# Fitting a nanobody to a DUF3658 protein

An aspartate in one helix of the target, a DUF3658 domain-containing protein from Variovorax, meets the starting nanobody in two ways: it pairs with an arginine and lies against a phenylalanine ring. The site also includes a hydrophobic helix face and an acidic loop.

Target sequence: MPRRCKVFGRIWPEADVHPGHASWGFRTMTDNDTFDTELSPAEREQVARLPESDLALIDAALLSQVTGQWRKVARVVGMAMLSMPDHTEDVPDAFFARRVALLVESGRLESQGDLRRMRFSEVRWRSA

Starting nanobody: EVQLVESGGGLVQAGGSLRLSCVASGITLRNRITAWYRQPPGNERDWVATILRRFTYYADSVKGRFTVSRDNAKNTLYLQMNSLEPEDTATYYCWDKKSNIWGQGTLVTVSS

Backbone model:
Amino acid sequence: MPRRCKVFGRIWPEADVHPGHASWGFRTMTDNDTFDTELSPAEREQVARLPESDLALIDAALLSQVTGQWRKVARVVGMAMLSMPDHTEDVPDAFFARRVALLVESGRLESQGDLRRMRFSEVRWRSA
Amino acid sequence: EVQLVESGGGLVQAGGSLRLSCVASGITLRNRITAWYRQPPGNERDWVATILRRFTYYADSVKGRFTVSRDNAKNTLYLQMNSLEPEDTATYYCWDKKSNIWGQGTLVTVSS
């Protein structure tokens, strides 16, 4: 059996705005498509109330998925979210993507690509 | 009460396709970690695929042949199985991680 690739990201831009569209056909995106890091007003209020301990858990989960080799942000976020405790289930994946961008900005990680789009960006540990 | 009800199993020839459904009630699947498992005759349950929001994850044995998906409007989890092999013969279960509830299963038999 040939090795099988993971199925990520085909639904990233479309799935956020079109629940229930499971079609493998891809609609052409417009210039005003939402980024993977976009939070709704309700989500912004929700994440603003997160205790520092949950932020630390999120960052630790993200960092645990990073290696010295380039890794897609979508993989880092998806694997981190699988590891999170149930009380964080309502934290949106867009917030995890924002935390990746903050870890890059703070100097913890190197990045390439567009961090606003999880399938089109990669991260790795910053060289010592 | 949380319930998961699988359907769509049956007898299919090798190389064929089948789509399984898992209808949920008592929970909303949209943000949940939910998965398909299978139990081959005489064996333990094996993980098949997981879905979490927009993310999907697959066991190596099914990558490229199986696709997990969710229809949030119908609150239904799907498993599209293509290029079926006799080794795929099993009872297939859906599972919700948070509630730790399993469906009752749907039998898939792949004949050679």

All structures and binding effects described here are computed by a prediction model, not measured in a laboratory. Residues are numbered sequentially along each chain, without an antibody numbering scheme. Each step makes one change to the reference, the best binder so far, which stays the same unless a change is carried forward.

## CDR2, the helix face and D93

Problem 1. What does Y57R do in the binder's CDR2 loop?

Solution. Predicted affinity is about the same, so tyrosine stays. Y57 rests against target G78, M79 and L82 and hydrogen-bonds to the G78 backbone. In a shifted pose, arginine touches target H18, W24 and M79 and hydrogen-bonds to H18 and the P19 backbone, while binder K97 loses its salt bridge to target D86. Gains and losses may cancel.

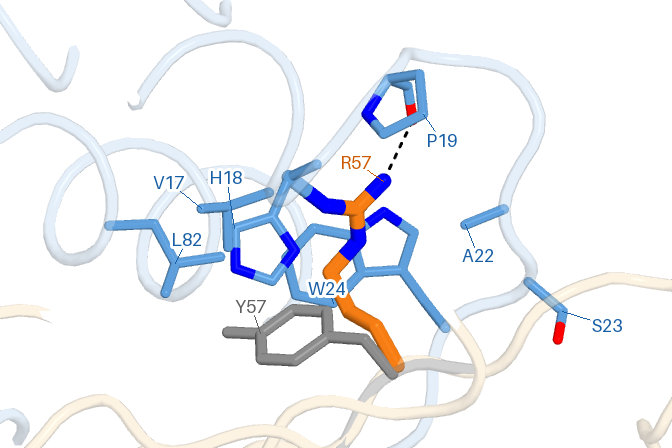
Y57R overlaid near target H18, P19 and W24, with the old side chain gray, the new one orange and target residues blue. Each close-up shows one of several predicted models, with close polar atoms joined by dashes; only those that persist from model to model count as bonds in the text.

Problem 2. How does R54F, in the same loop, fare?

Solution. It is predicted to bind far more weakly. R54 forms salt bridges with target D36 and D93, the helical aspartate. A neutral ring cannot replace these, which may be why the variant has no reliable placement.

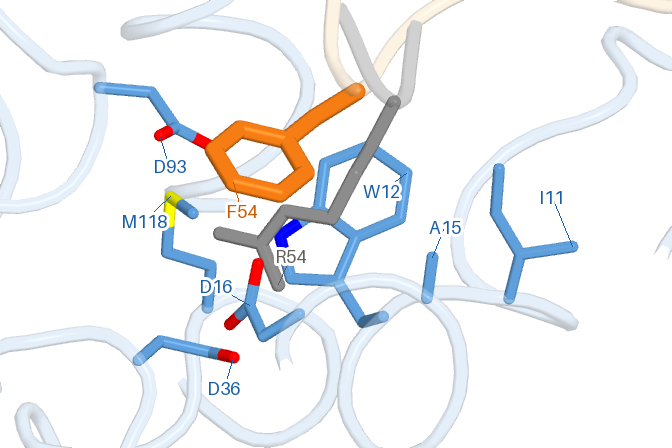
R54F laid onto the reference pose, near target D36 and D93.

Problem 3. What follows from F55M, one position along?

Solution. Predicted affinity is much lower. F55 nestles among target A74, V77, G78, D93 and M118, whereas the variant's pose is uncertain. Methionine is also hydrophobic, so the ring's flat, rigid shape probably matters.

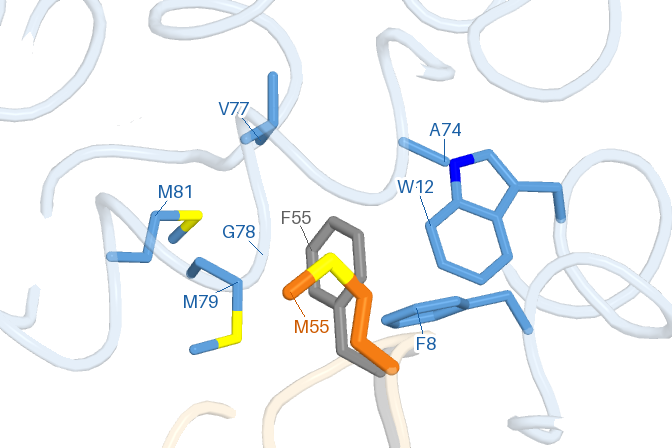
F55M laid onto the reference pose, beside target A74, V77 and G78.

Problem 4. What happens when T56S removes a methyl group from CDR2?

Solution. The calculation strongly disfavors it. T56 has no consistent contact with the target, yet the variant cannot be placed with confidence. The contacts do not explain this.

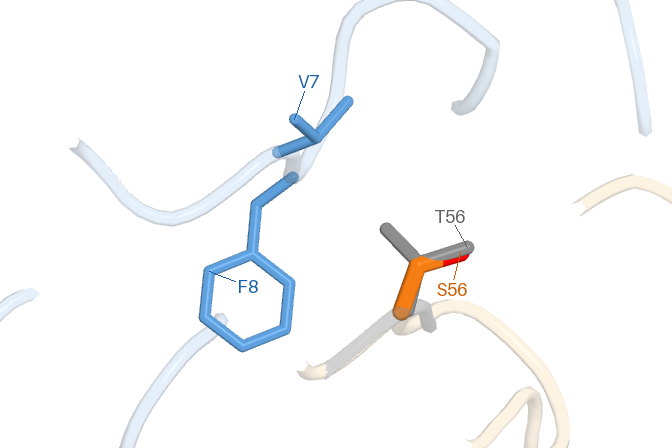
T56S laid onto the reference pose, with target V7 and F8.

Problem 5. How does R54K, which keeps the positive charge, compare?

Solution. It is a poorer predicted binder. Lysine retains the salt bridges to target D36 and D93 and adds a backbone hydrogen bond with G20. Binder W47 and K97 also gain contact with target P13 and W12, respectively. These contacts do not account for the decline, though arginine's broad guanidinium group may suit the aspartates better.

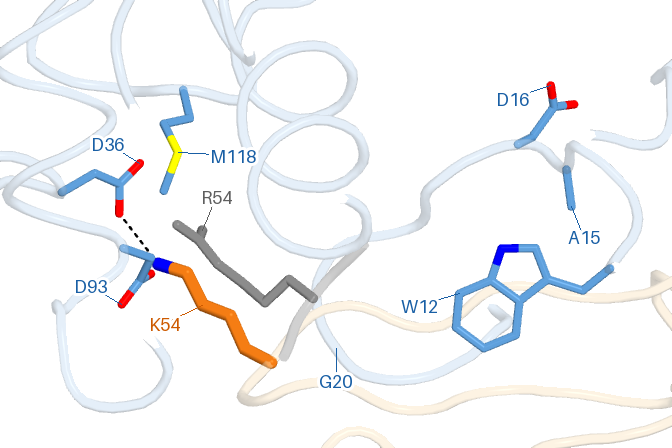
R54K with target G20, D36 and D93.

Problem 6. What does R54L do at that position?

Solution. This change is computed to be highly unfavorable. Leucine cannot form arginine's salt bridges, and no dependable pose emerges. Since lysine costs less than either neutral replacement, charge appears to be much of what this position needs.

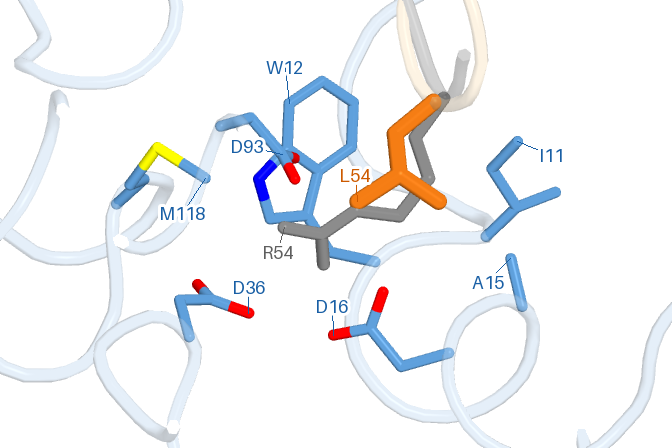
R54L laid onto the reference pose, near target D36 and D93.

## CDR1 and CDR2 around target L82

Problem 7. In CDR1, what is the effect of I33F?

Solution. Predicted affinity is lower. Both side chains touch target L82, but the pose moves: binder L52 leaves L82, R53 loses its hydrogen bond to the target E89 backbone, and K98 leaves target D86. The bulkier ring may push these contacts apart.

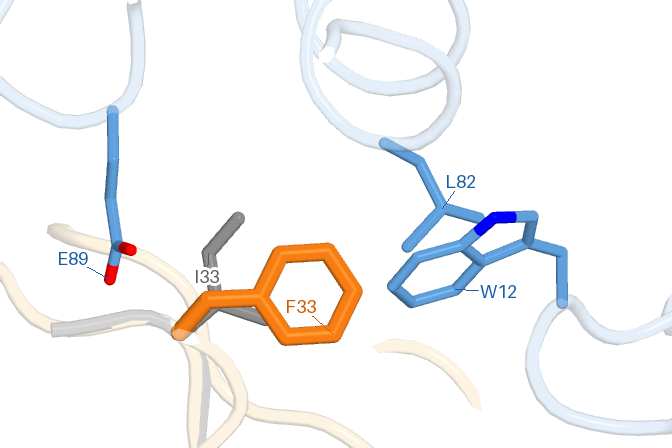
I33F with the old binder overlaid, near target L82 and E89.

Problem 8. How does the design respond to L52Y in CDR2?

Solution. It is predicted to bind more weakly. Tyrosine keeps leucine's contacts with target M81 and L82 and adds a hydrogen bond to the E89 backbone. The pose shifts, and binder W95 meets target I11. The added contacts leave the decline unexplained.

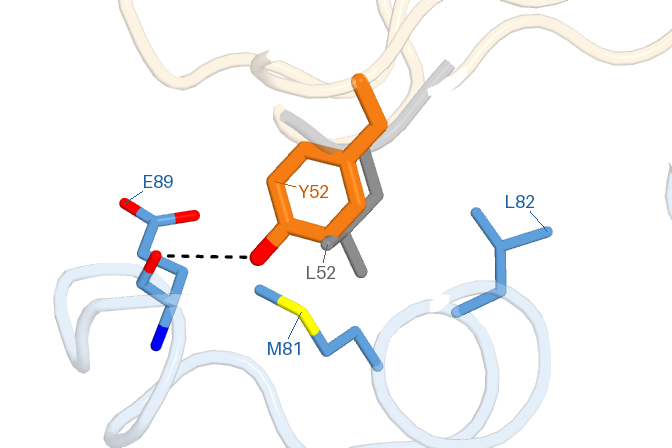
L52Y beside target M81, L82 and E89.

Problem 9. What comes of Y57T?

Solution. The variant is a far poorer predicted binder, with no trustworthy pose. Threonine is probably too short to cover target G78, M79 and L82 as tyrosine does, or to reach other partners as arginine does.

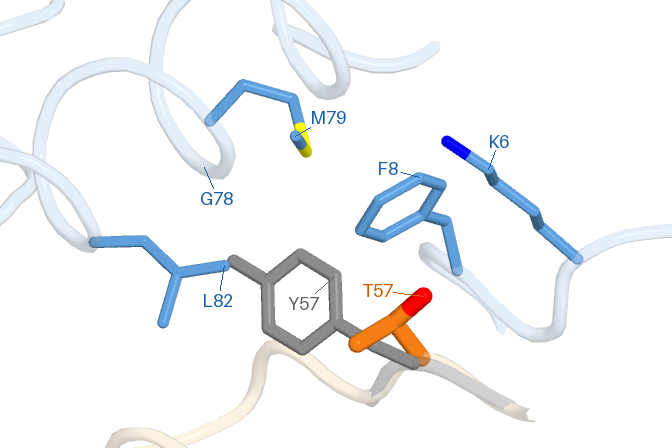
Y57T laid onto the reference pose, by target G78, M79 and L82.

Problem 10. What happens when F55Y adds a hydroxyl?

Solution. Predicted affinity falls sharply, and the binder's position becomes uncertain. The snug, largely nonpolar surroundings of F55, including target A74, V77 and G78, may leave a hydroxyl neither room nor a well-placed partner.

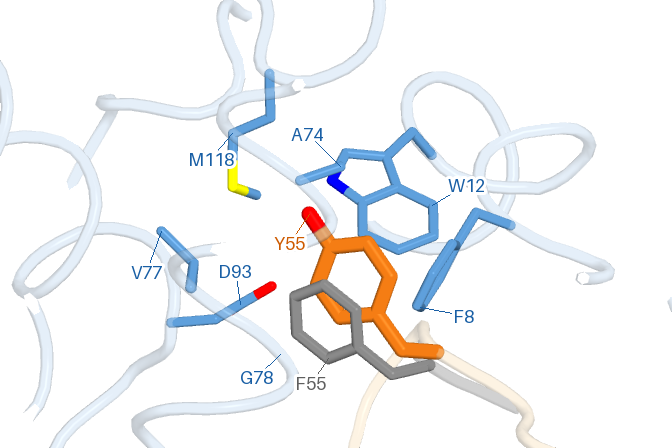
F55Y laid onto the reference pose, among target A74, V77, D93 and M118.

Problem 11. How does R53S, also in CDR2, turn out?

Solution. It is heavily disfavored by the calculation. R53 hydrogen-bonds to the backbone of target E89 and V91, while the variant has no reliable pose. Serine can donate a hydrogen bond too, but probably lacks the reach.

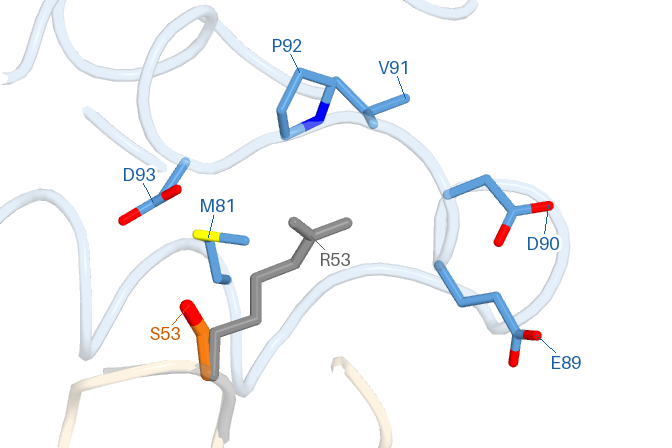
R53S laid onto the reference pose, near target E89 and V91.

Problem 12. What does T56I do?

Solution. Binding is predicted to be much weaker. Neither residue touches the target consistently, but the pose moves. Binder I33 gains a backbone hydrogen bond to target E89, while binder R53 loses its hydrogen bond to that residue and K98 its salt bridge. Together with T56S, this suggests that threonine helps shape the loop.

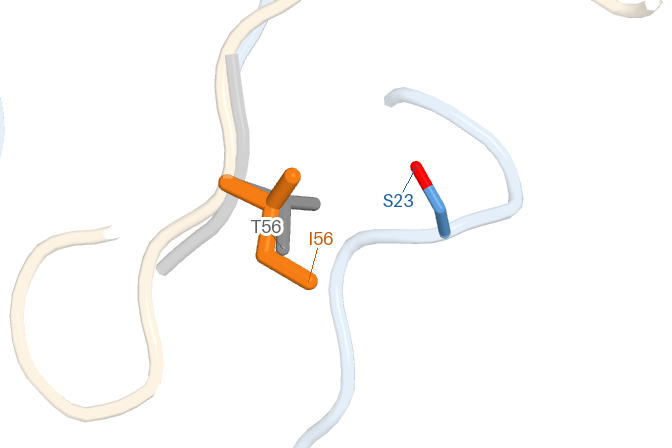
T56I with the old binder overlaid, near target S23.

Problem 13. What is the result of F55G?

Solution. It is computed to be very unfavorable, and the complex is poorly defined. Glycine has no side chain to occupy the ring's place against target A74, V77 and G78, and it may also loosen CDR2.

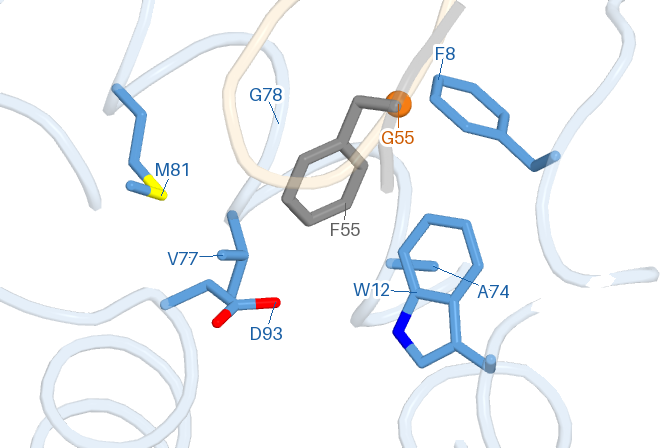
F55G laid onto the reference pose, beside target A74, V77 and G78.

## CDR3, CDR2 and the acidic loop

Problem 14. In CDR3, how does K97R fare?

Solution. It is predicted to bind more tightly and becomes the reference. In an adjusted pose, arginine keeps lysine's salt bridge to target D86, touches F8 and hydrogen-bonds to the backbone of L82 and M84. Its extra donor groups plausibly let it hold the acid and the backbone together.

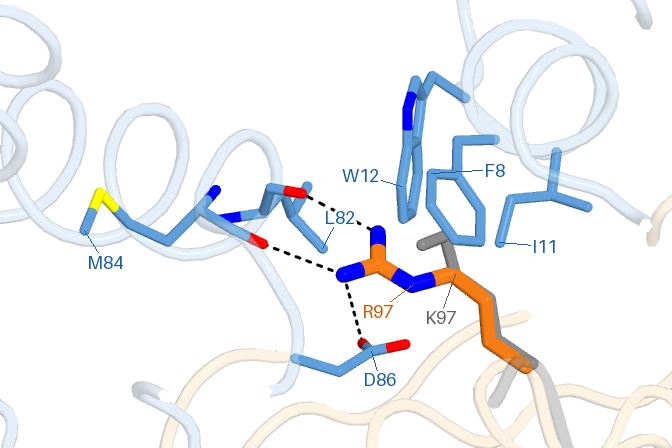
K97R with the old binder overlaid, near target F8, L82, M84 and D86.

Problem 15. With R97 in place, what does F55Y do?

Solution. Predicted affinity is again far lower. In this reference F55 lies against target F26, V77, G78, D93 and M118, and the tyrosine variant cannot be placed reliably. The hydroxyl seems ill-suited in either background.

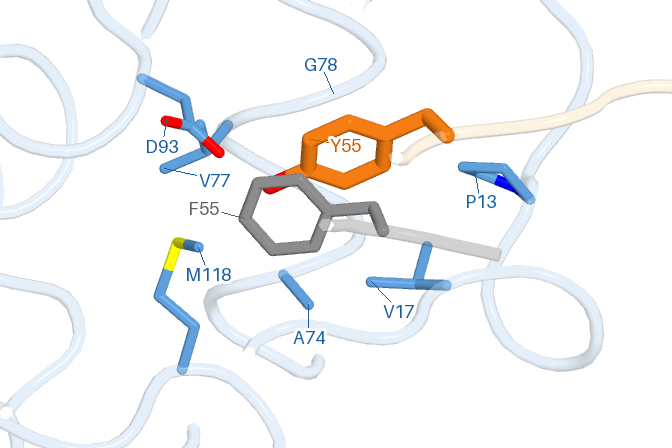
F55Y with target V77, G78, D93 and M118.

Problem 16. What is the effect of K98R in CDR3?

Solution. The calculation favors it, and it is carried forward with K97R. Like lysine, arginine touches target D86 and pairs with E89, but it also lies along E89 and forms a salt bridge with D90. As the pose shifts, binder N31 loses a hydrogen bond to D90 and binder R97 leaves target F8. Broader pairing with the acidic loop appears to outweigh these losses.

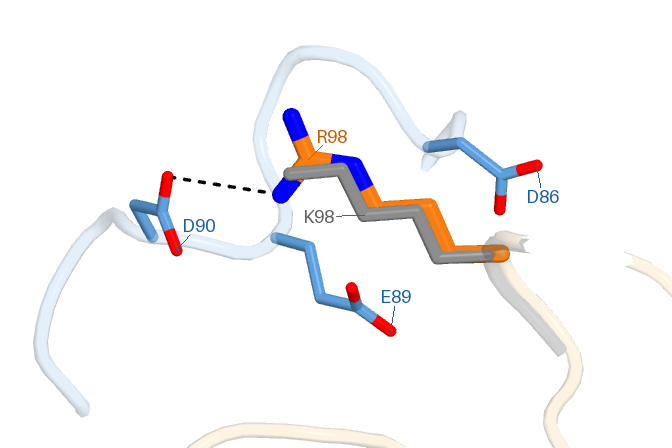
K98R with the old binder overlaid, beside target D86, E89 and D90.

Problem 17. Back in CDR2, how does R53M compare?

Solution. It is a much poorer predicted binder. R53 now touches target P92 and D93 and hydrogen-bonds to the D90 backbone. In an altered pose, methionine keeps the packing and adds target M81, but loses the hydrogen bond. Taken with R53S, this suggests a need for both length and a polar tip.

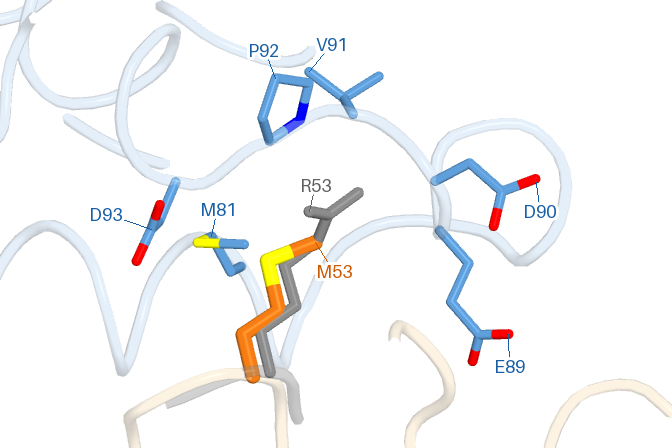
R53M near target M81, D90, P92 and D93.

Problem 18. What follows from L52G?

Solution. The variant is predicted to bind far more weakly, and its pose is uncertain. Glycine removes the side chain that covers target M81 and L82. Since tyrosine is also disfavored, a medium-sized hydrophobic residue seems to fit best.

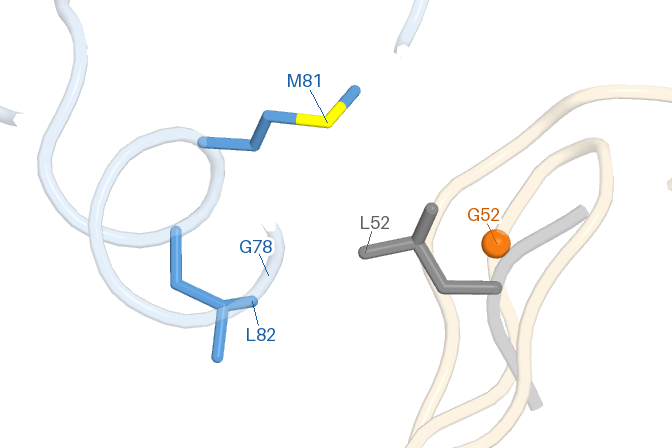
L52G beside target G78, M81 and L82.

## The whole interface

The best design overall combines K97R and K98R. It is a far better predicted binder than the start, with a confidently modelled interface.

Final sequence: EVQLVESGGGLVQAGGSLRLSCVASGITLRNRITAWYRQPPGNERDWVATILRRFTYYADSVKGRFTVSRDNAKNTLYLQMNSLEPEDTATYYCWDRRSNIWGQGTLVTVSS

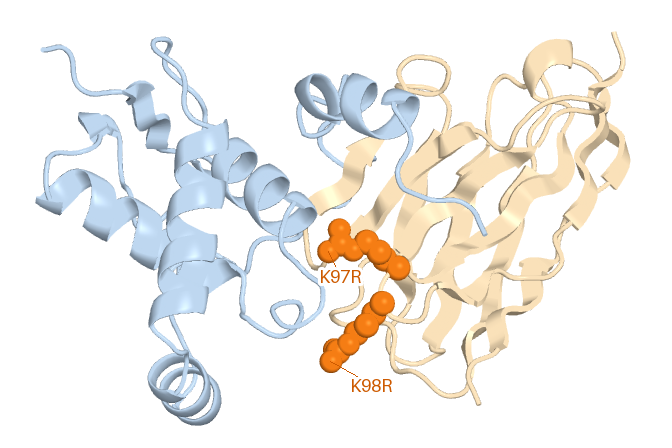
The final complex, with the target pale blue, the binder pale orange and the K97R and K98R side chains as orange spheres.

The predictions favor arginine where the binder meets this target's acids and loop backbone. Binder R54 pairs with target D36 and D93, R97 with D86, and R98 with E89 and D90, and lysine does less well at each position. Binder R53 and R97 also supply hydrogen bonds to the target backbone.

On the hydrophobic helix, the predictions favor closely fitted side chains: binder F55 against target A74, V77 and G78, binder L52 over target M81 and L82, and a large residue at binder position 57, where tyrosine and arginine fare similarly. They disfavor neutral replacements at 53 and 54, aromatic bulk at 33 and 52, small residues at 52, 55 and 57, and even conservative changes to F55 or to T56, which makes no steady contact of its own.